# Fitting a minibinder to a GrpB family protein

How can a small protein cover nonpolar side chains without stripping water from the charges beside them? This site on a GrpB family protein from Bacillaceae poses that problem: a helical face mixes isoleucines with acidic residues and lysines, while neighbouring loops contribute a proline and aromatic rings.

Target sequence: MKKKIEIVPYRTSWEEDFQTEKKTIDLLLQEKAAIYHIGSTSIPNMFAEPIIDMMIVVKSLKKFDEYSDVLLTLGYEQMGDQCNQDRRFFIKCDEKCSFHIQVYAEGNTAIERNIAFREYMIAHTDQAIEYIKLKKELVKNNPKSKEEYKRGRKEFIDDIDQKAGEWKK

Starting minibinder, 71 residues: MESIFDDGYKSEEVYIKAIPYLLLAMNHYMQESGITEKQINIEDFVKYMHEKFGIPAEDLRDLAGVYYRMQ

Predicted structure:
Amino acid sequence: MKKKIEIVPYRTSWEEDFQTEKKTIDLLLQEKAAIYHIGSTSIPNMFAEPIIDMMIVVKSLKKFDEYSDVLLTLGYEQMGDQCNQDRRFFIKCDEKCSFHIQVYAEGNTAIERNIAFREYMIAHTDQAIEYIKLKKELVKNNPKSKEEYKRGRKEFIDDIDQKAGEWKK
Amino acid sequence: MESIFDDGYKSEEVYIKAIPYLLLAMNHYMQESGITEKQINIEDFVKYMHEKFGIPAEDLRDLAGVYYRMQ
């Protein structure tokens, strides 16, 4: 049975949860990687699924693969085909919120795109308001389909990514 | 546009949970008007946000009332 999609108001605990998890991961990776809070839970006052999206930036994904098992010791599960050369993706589910980790090597354009998305949404509160309205409408129309929810947001996200890229120049 | 609140009840607890939405709206209004929070006239703010975004004026006014009582 599919669970209803839950969009909740911003919680200041999301930043605390990110920082706590980041500190543990920093220690396990011996401070070799940059770790960012990205996505909707990183944007003050945004409404979101309670998912802490983290981005880890490493020098090489191939070298990261040699020590990535440390994330499994924290309860993460690696998702997707591990032969994917562009990123690594990990998920940990907690009772209060989930953690999603995306790992990129330096030079991947997704790094600056993810950072710019956050910065743009913080600076453009009209777009943050429109995103909340969109999320609520999508859940109202298809409350149990995460696939339709993701699909319905795509055009908005692509538009913001384009605007944020131009804005940062 | 229908209500911006998740549940159908308009209780003080529901409004407190929605304060982040008010903060976004107020921040936007201050940026567009070139004013500070102390300079916000609530009725002008509510009317502006309703006209621009379709936010129900009654809901936003009530939410602002809860926020300022907490200050």
């Amino acid at each position: 049975m599919k669970k209803k999609i839950e969009i909740v108001p911003y919680r200041t605990s999301w930043e605390e949860d990110f920082q706590t998890e980041k500190k543990t991961i920093d220690l396990l990776l011996q401070e070799k990687a940059a770790i960012y809070h990205i996505g909707s839970t990183s944007i003050p006052n945004m409404f979101a699924e309670p998912i802490i999206d983290m981005m880890i930036v490493v020098k090489s994904l191939k070298k990261f693969d040699e020590y990535s098992d440390v994330l499994l010791t924290l309860g993460y599960e690696q998702m997707g085909d591990q032969c994917n050369q562009d990123r690594r993706f990990f998920i940990k589910c907690d009772e209060k919120c989930s953690f999603h980790i995306q790992v990129y090597a330096e030079g991947n354009t997704a790094i600056e795109r993810n950072i710019a998305f956050r910065e743009y949404m913080i600076a453009h509160t009209d777009q943050a308001i429109e995103y909340i309205k969109l999320k609520k409408e999508l859940v109202k129309n298809n409350p149990k389909s995460k696939e339709e929810y993701k699909r319905g947001r795509k055009e908005f996200i692509d538009d913001i990514d384009q605007k944020a890229g131009e804005w940062k120049k | 546009m229908e209500s911006i609140f998740d549940d159908g009840y308009k209780s003080e607890e529901v409004y407190i949970k929605a304060i982040p939405y008010l903060l976004l709206a107020m921040n936007h209004y201050m940026q567009e008007s070139g004013i500070t929070e102390k300079q916000i006239n609530i009725e002008d703010f509510v009317k502006y946000m309703h006209e621009k975004f379709g936010i129900p004026a009654e809901d936003l006014r009530d939410l602002a009332g809860v926020y300022y009582r907490m200050q």

All structures and effects on binding here are a model's predictions, presumably reasonable but never measured. Each mutant is made from, and compared with, the template, meaning the best design so far. Mutations are always in the binder.

## Mutant 1

Is Leu24Lys likely to be harmful to binding?

Prediction: Yes, likely very harmful. Leu24, on the binder's first helix, lies against target Thr125, Ala128 and Ile129. With lysine there, the binder cannot be placed confidently, probably because a charge is costly to bury in this largely nonpolar patch.

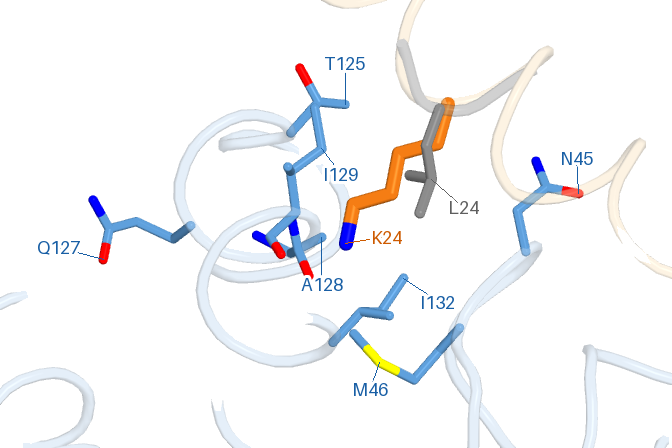
Leu24Lys overlaid on the template's pose near target Thr125, Ala128 and Ile129, with the old side chain gray, the new one orange and target residues blue. Only one of the repeated predictions is pictured each time, with dashes for its possible hydrogen bonds; only those that persist from model to model count as bonds in the text.

## Mutant 2

Does Pro20Met favour binding or disfavour it?

Prediction: Strongly disfavours it. Pro20, in the first helix, rests against target loop residues Tyr10 and Asn45. The mutant has no dependable docking position, suggesting that a long, flexible side chain is a poor substitute for the compact ring.

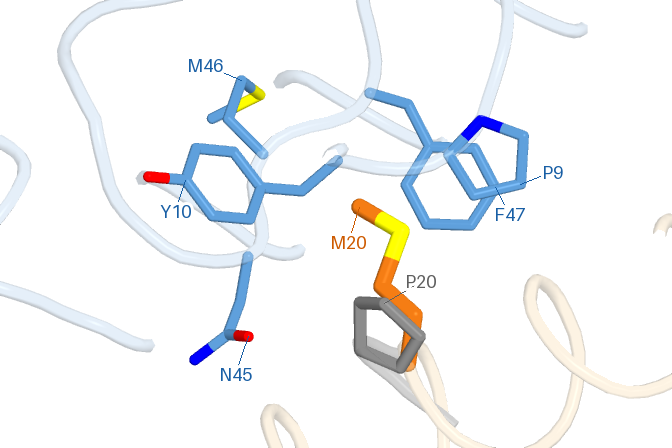
Pro20Met overlaid on the template's pose near target Tyr10 and Asn45.

## Mutant 3

Briefly: Phe53Val and binding?

Prediction: Greatly impairs it. From the binder's second helix, Phe53 contacts target Asp126 and Ile129 and makes a backbone hydrogen bond to Lys133. Valine leaves the binding mode uncertain. Although nonpolar, it may lack the ring's reach and breadth.

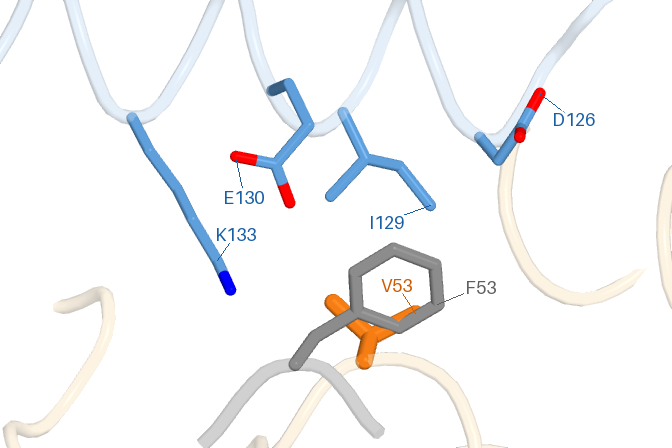
Phe53Val beside target Asp126, Ile129, Glu130 and Lys133.

## Mutant 4

Is Gln31Ile/Phe53Asn likely to be harmful to binding?

Prediction: Yes, likely very harmful. No reliable complex emerges. Isoleucine's side chain cannot keep the hydrogen bond from first-helix Gln31 to target Thr125, and asparagine offers target Ile129 little nonpolar surface. Either mutation, or both, could be responsible.

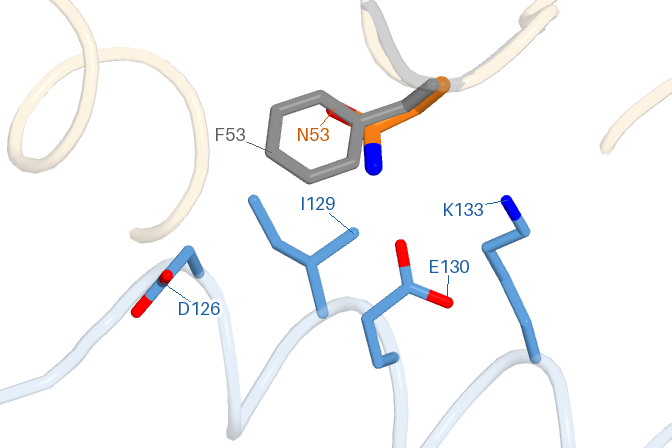
Phe53Asn overlaid on the template's pose near target Asp126 and Ile129.

## Mutant 5

Does His28Arg favour binding or disfavour it?

Prediction: Strongly disfavours it. His28, in the first helix, hydrogen-bonds to target Thr125 and lies against Asp126 and Ile129. Arginine might seem a natural partner for the aspartate, yet the mutant's placement is unresolved. Histidine's compact, polar ring may suit the space better.

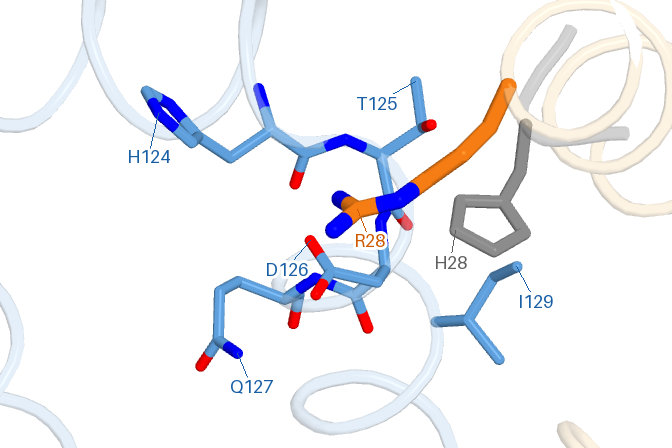
His28Arg overlaid on the template's pose near target Thr125, Asp126 and Ile129.

## Mutant 6

Briefly: Leu24Glu/Phe53Lys and binding?

Prediction: Greatly impairs it. Both original side chains touch target Ile129, and both replacements are charged. The model finds no convincing arrangement, plausibly because that isoleucine loses its nonpolar cover, though the two effects cannot be separated.

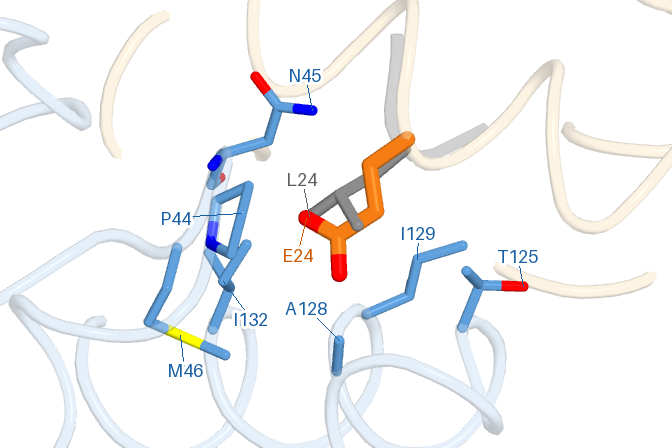
Leu24Glu overlaid on the template's pose near target Thr125, Ala128 and Ile129.

## Mutant 7

Is Glu2Asp/Ala25Ile likely to be harmful to binding?

Prediction: Yes, likely very harmful. Glu2, in the binder's opening loop, forms a salt bridge with target Lys140, while first-helix Ala25 just grazes target Ile129. Aspartate may fall short of the lysine, or isoleucine may crowd the interface. With no trustworthy geometry for the mutant, the cause stays open.

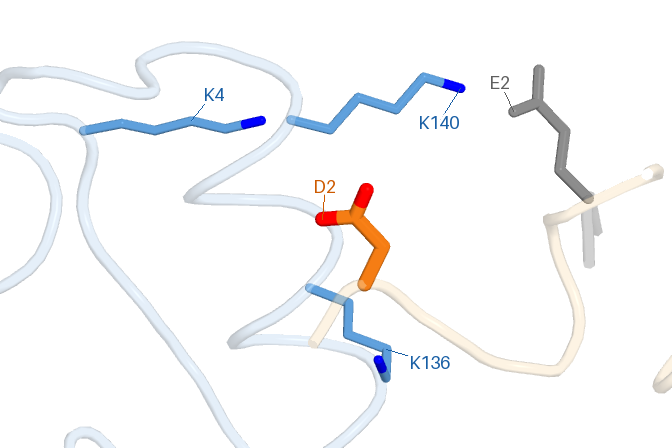
Glu2Asp overlaid on the template's pose near target Lys136 and Lys140.

## Mutant 8

Does Leu24Ser favour binding or disfavour it?

Prediction: Strongly disfavours it. Serine adds no charge, yet the binder's position again becomes uncertain. This small, polar side chain presumably leaves empty the space that leucine fills against target Thr125, Ala128 and Ile129.

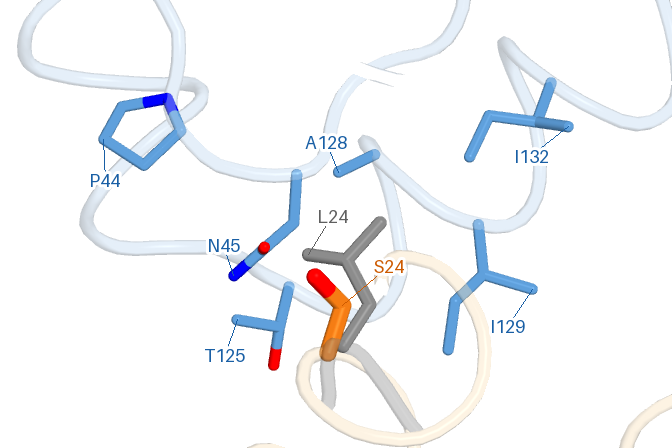
Leu24Ser overlaid on the template's pose near target Thr125, Ala128 and Ile129.

## Mutant 9

Briefly: Lys17Glu/Tyr21Phe and binding?

Prediction: Greatly improves it, and this mutant becomes the template. Both first-helix positions keep their partners: residue 17 brushes target Pro9, and ring 21 lies against target Phe47 and Ile132. The contacts therefore do not explain the gain. Removing a hydroxyl may suit those nonpolar neighbours, and the charge reversal may help, but neither mutation is tested alone.

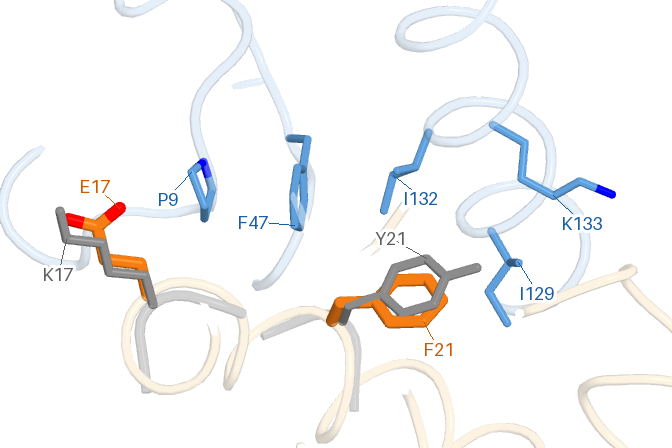
Lys17Glu/Tyr21Phe with target Pro9, Phe47 and Ile132.

## Mutant 10

Is Phe5Tyr/Phe53Trp likely to be harmful to binding?

Prediction: Yes, likely very harmful. In the template, loop residue Phe5 touches target Ile132 and Lys136, whereas Tyr5 holds no lasting contact. Trp53 still meets target Asp126, Ile129 and Glu130, but leans on Lys133 without the earlier backbone hydrogen bond. Either loss could matter, and a new contact between binder Asn27 and target Thr125 does not compensate.

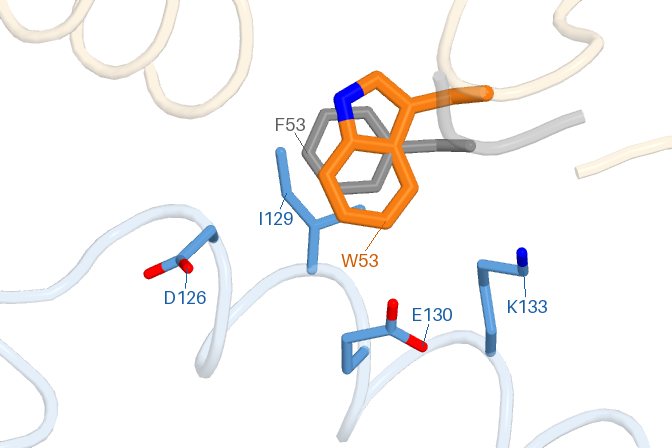
Phe53Trp beside target Asp126, Ile129, Glu130 and Lys133.

## Mutant 11

Does Leu24Asn/His28Leu favour binding or disfavour it?

Prediction: Strongly disfavours it. The pair makes position 24 polar and removes His28's hydrogen bond to target Thr125, and no well-defined complex results. A leucine one helical turn along apparently cannot make up for these changes over target Thr125 and Ile129.

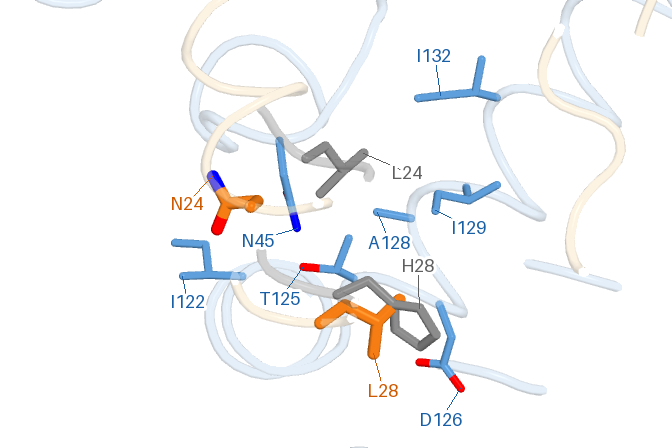
Leu24Asn/His28Leu with target Thr125, Asp126, Ala128 and Ile129.

## Mutant 12

Briefly: Asn27Gln and binding?

Prediction: Improves it, so Gln27 joins the template. Asn27, on the first helix, has no persistent partner, whereas Gln27 rests against target Thr125. The extra methylene group probably supplies the reach while preserving the polar amide.

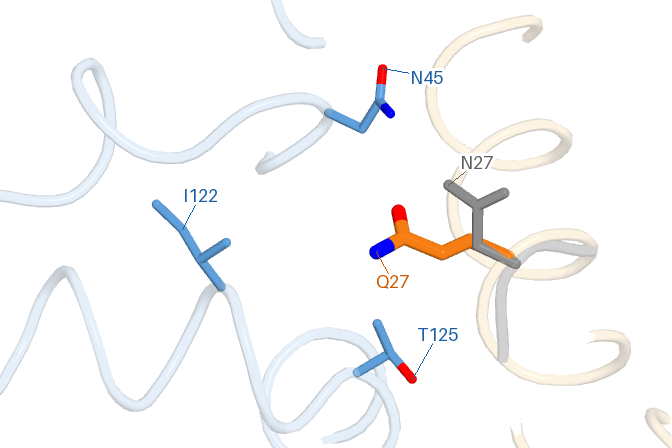
Asn27Gln near target Asn45, Ile122 and Thr125.

## Mutant 13

Is Leu24Phe likely to be harmful to binding?

Prediction: Yes, likely very harmful. Phenylalanine keeps leucine's partners and adds target Asn45 and Ile132, while binder Asp6 gains a salt bridge to target Lys136. However, binder Pro20 trades target Tyr10 for Pro9. The larger ring may nudge the helix out of place, so more contact need not mean a better fit.

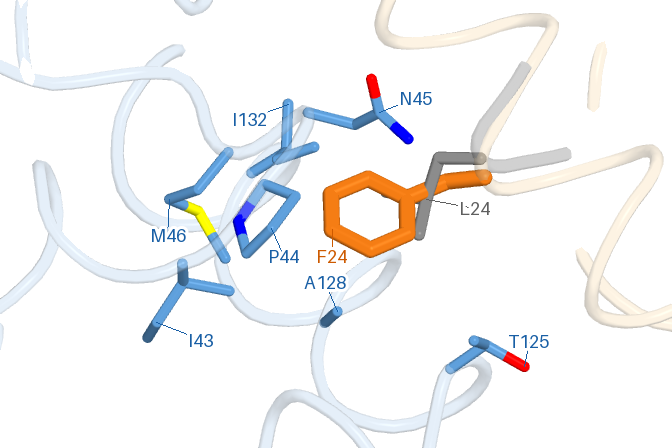
Leu24Phe near target Asn45, Thr125, Ala128 and Ile132.

## Mutant 14

Does Glu17Leu favour binding or disfavour it?

Prediction: Disfavours it. Either side chain only skims target Pro9, and binder Asp6 even gains the salt bridge to target Lys136, so the contacts offer no explanation. Glutamate may simply be better suited to a position at the interface's edge.

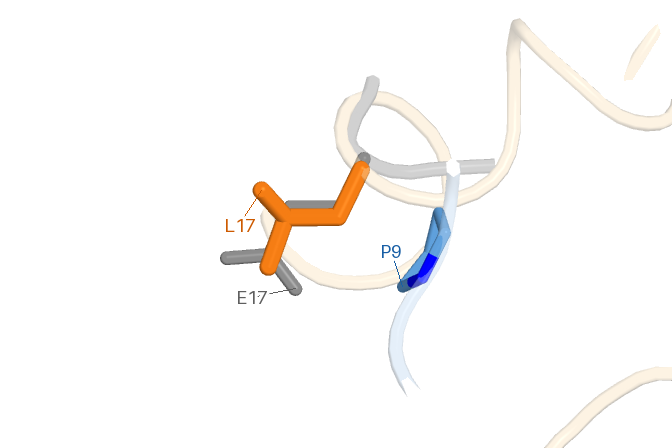
Glu17Leu beside target Pro9.

## Mutant 15

Briefly: Phe5Asp and binding?

Prediction: Impairs it. In this template Phe5 lies against target Lys136. Aspartate could in principle pair with that lysine, but finds no stable partner, although binder Pro20 picks up target Pro9. Losing the ring's contact is the likely cost.

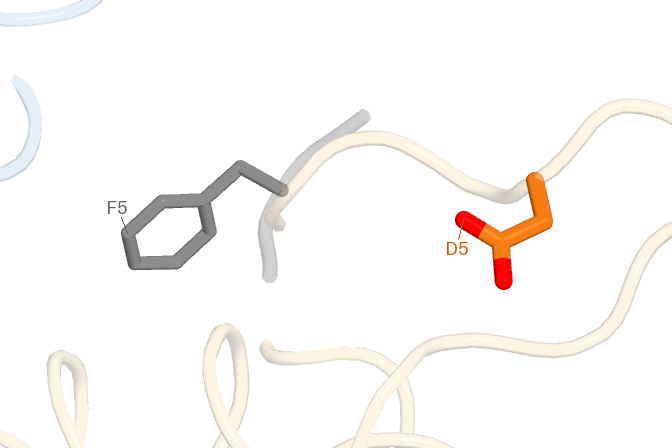
Phe5Asp with the template overlaid on the mutant's pose and no target residue near enough to draw.

## Mutant 16

Is Pro20Ala likely to be harmful to binding?

Prediction: Yes, likely very harmful. Residue 20 moves from target Tyr10 and Asn45 to Pro9 and Phe47. Binder Phe21 exchanges target Phe47 for Ile129, and binder Gln27 loses target Thr125. Binder Glu17 gains contact with target Pro9 and a salt bridge to Lys136. Alanine usually suits helices better, but here proline seems to set how the helix sits.

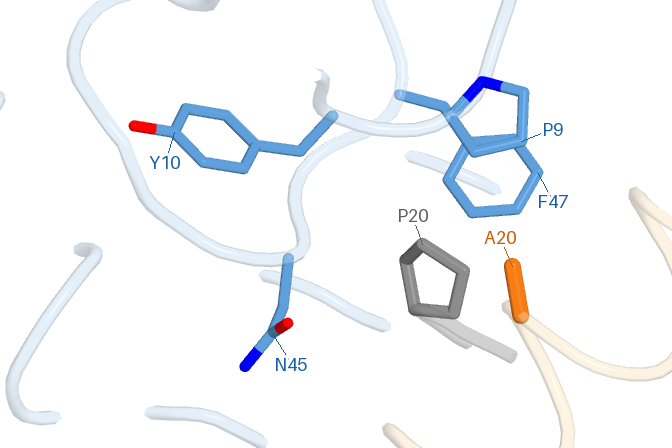
Pro20Ala with target Pro9, Tyr10, Asn45 and Phe47.

## Mutant 17

Does Ala18Tyr favour binding or disfavour it?

Prediction: Favours it, and Tyr18 is carried forward. Ala18, in the first helix, makes no consistent contact, whereas tyrosine reaches target Pro9 and Phe47. Both are good partners for an aromatic ring, which probably explains the gain. Binder Glu17 also settles against target Pro9, and binder Asp6 forms its salt bridge with target Lys136.

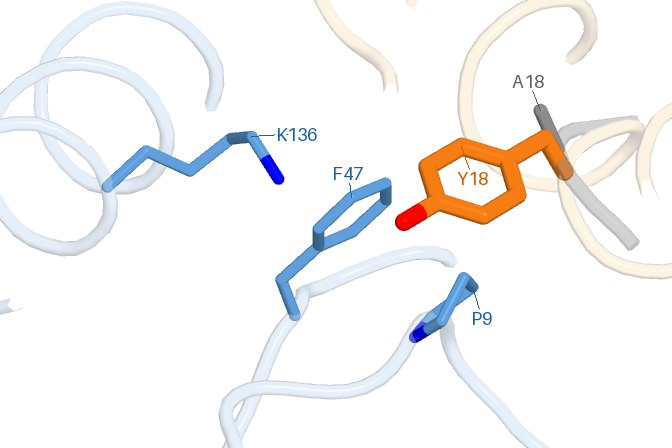
Ala18Tyr near target Pro9, Phe47 and Lys136.

## Mutant 18

Briefly: Gln27Lys and binding?

Prediction: No appreciable effect, so the template keeps Gln27. Lysine preserves the contact with target Thr125 and adds a hydrogen bond to the backbone of target Ile122. The cost of restraining a flexible, well-hydrated side chain may cancel that bond's benefit.

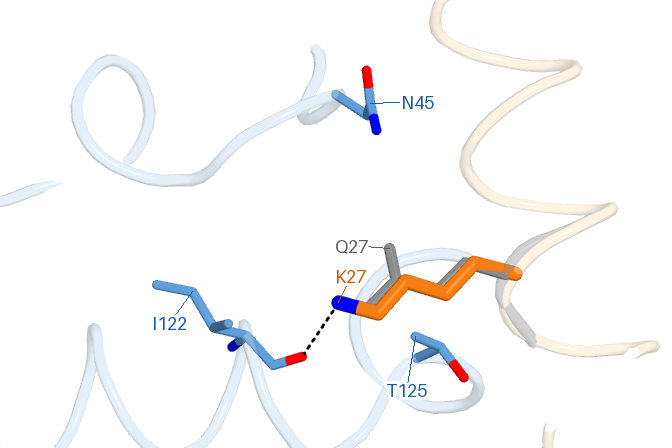
Gln27Lys near target Asn45, Ile122 and Thr125.

## Mutant 19

Is Tyr18His likely to be harmful to binding?

Prediction: No, likely neutral, and Tyr18 stays. Histidine still touches target Pro9 and Phe47, although binder Glu17 loses its contact with that proline. A smaller, more polar aromatic ring appears to be sufficient.

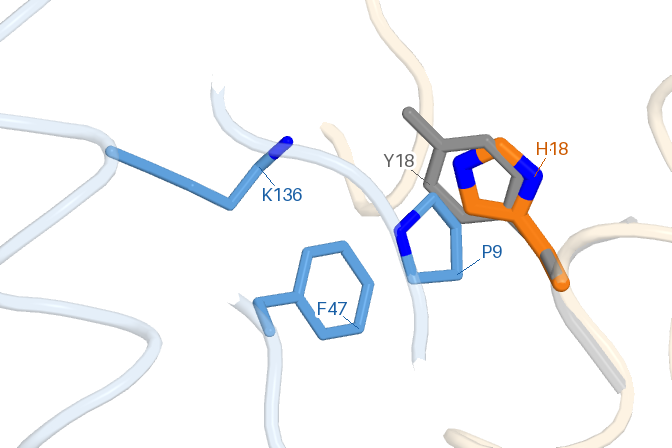
Tyr18His near target Pro9, Phe47 and Lys136.

## What this target wants from a binder

The best design is mutant 17, which carries Lys17Glu/Ala18Tyr/Tyr21Phe/Asn27Gln and is predicted to bind far better than the starting design, with a confidently modelled interface.

Final sequence: MESIFDDGYKSEEVYIEYIPFLLLAMQHYMQESGITEKQINIEDFVKYMHEKFGIPAEDLRDLAGVYYRMQ

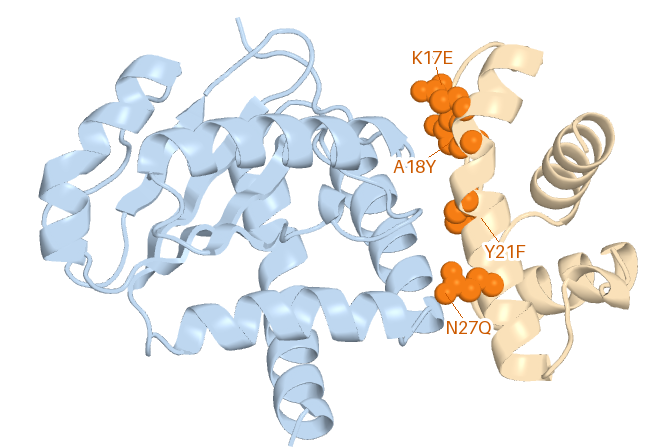
The whole final complex, with the target pale blue, the binder pale orange and side chains that differ from the start as orange spheres.

Against the target helix around Thr125 and Ile129, the predictions favour a closely fitted group of binder side chains: a medium-sized aliphatic one in Leu24, a hydrogen-bonding ring in His28 and a phenyl ring in Phe53. Toward the target loops, they favour the binder's compact Pro20 and an aromatic ring, tyrosine or histidine, at position 18. Binder Phe21, which covers target Phe47 and Ile132, is favoured in combination with Glu17.

At the rim, glutamine or lysine at binder position 27 is long enough to reach target Thr125, to which binder Gln31 also hydrogen-bonds. The favoured opening loop keeps Phe5 and presents acidic Glu2 and Asp6 to target Lys140 and Lys136, although no mutant isolates the value of those salt bridges.

The predictions argue against charged, polar or oversized side chains at binder position 24, methionine or alanine at 20, arginine at 28, leucine at 17, and giving up the ring at 5 or 53. They favour extending side chains that do not yet reach the target while preserving the shape of those already seated on it.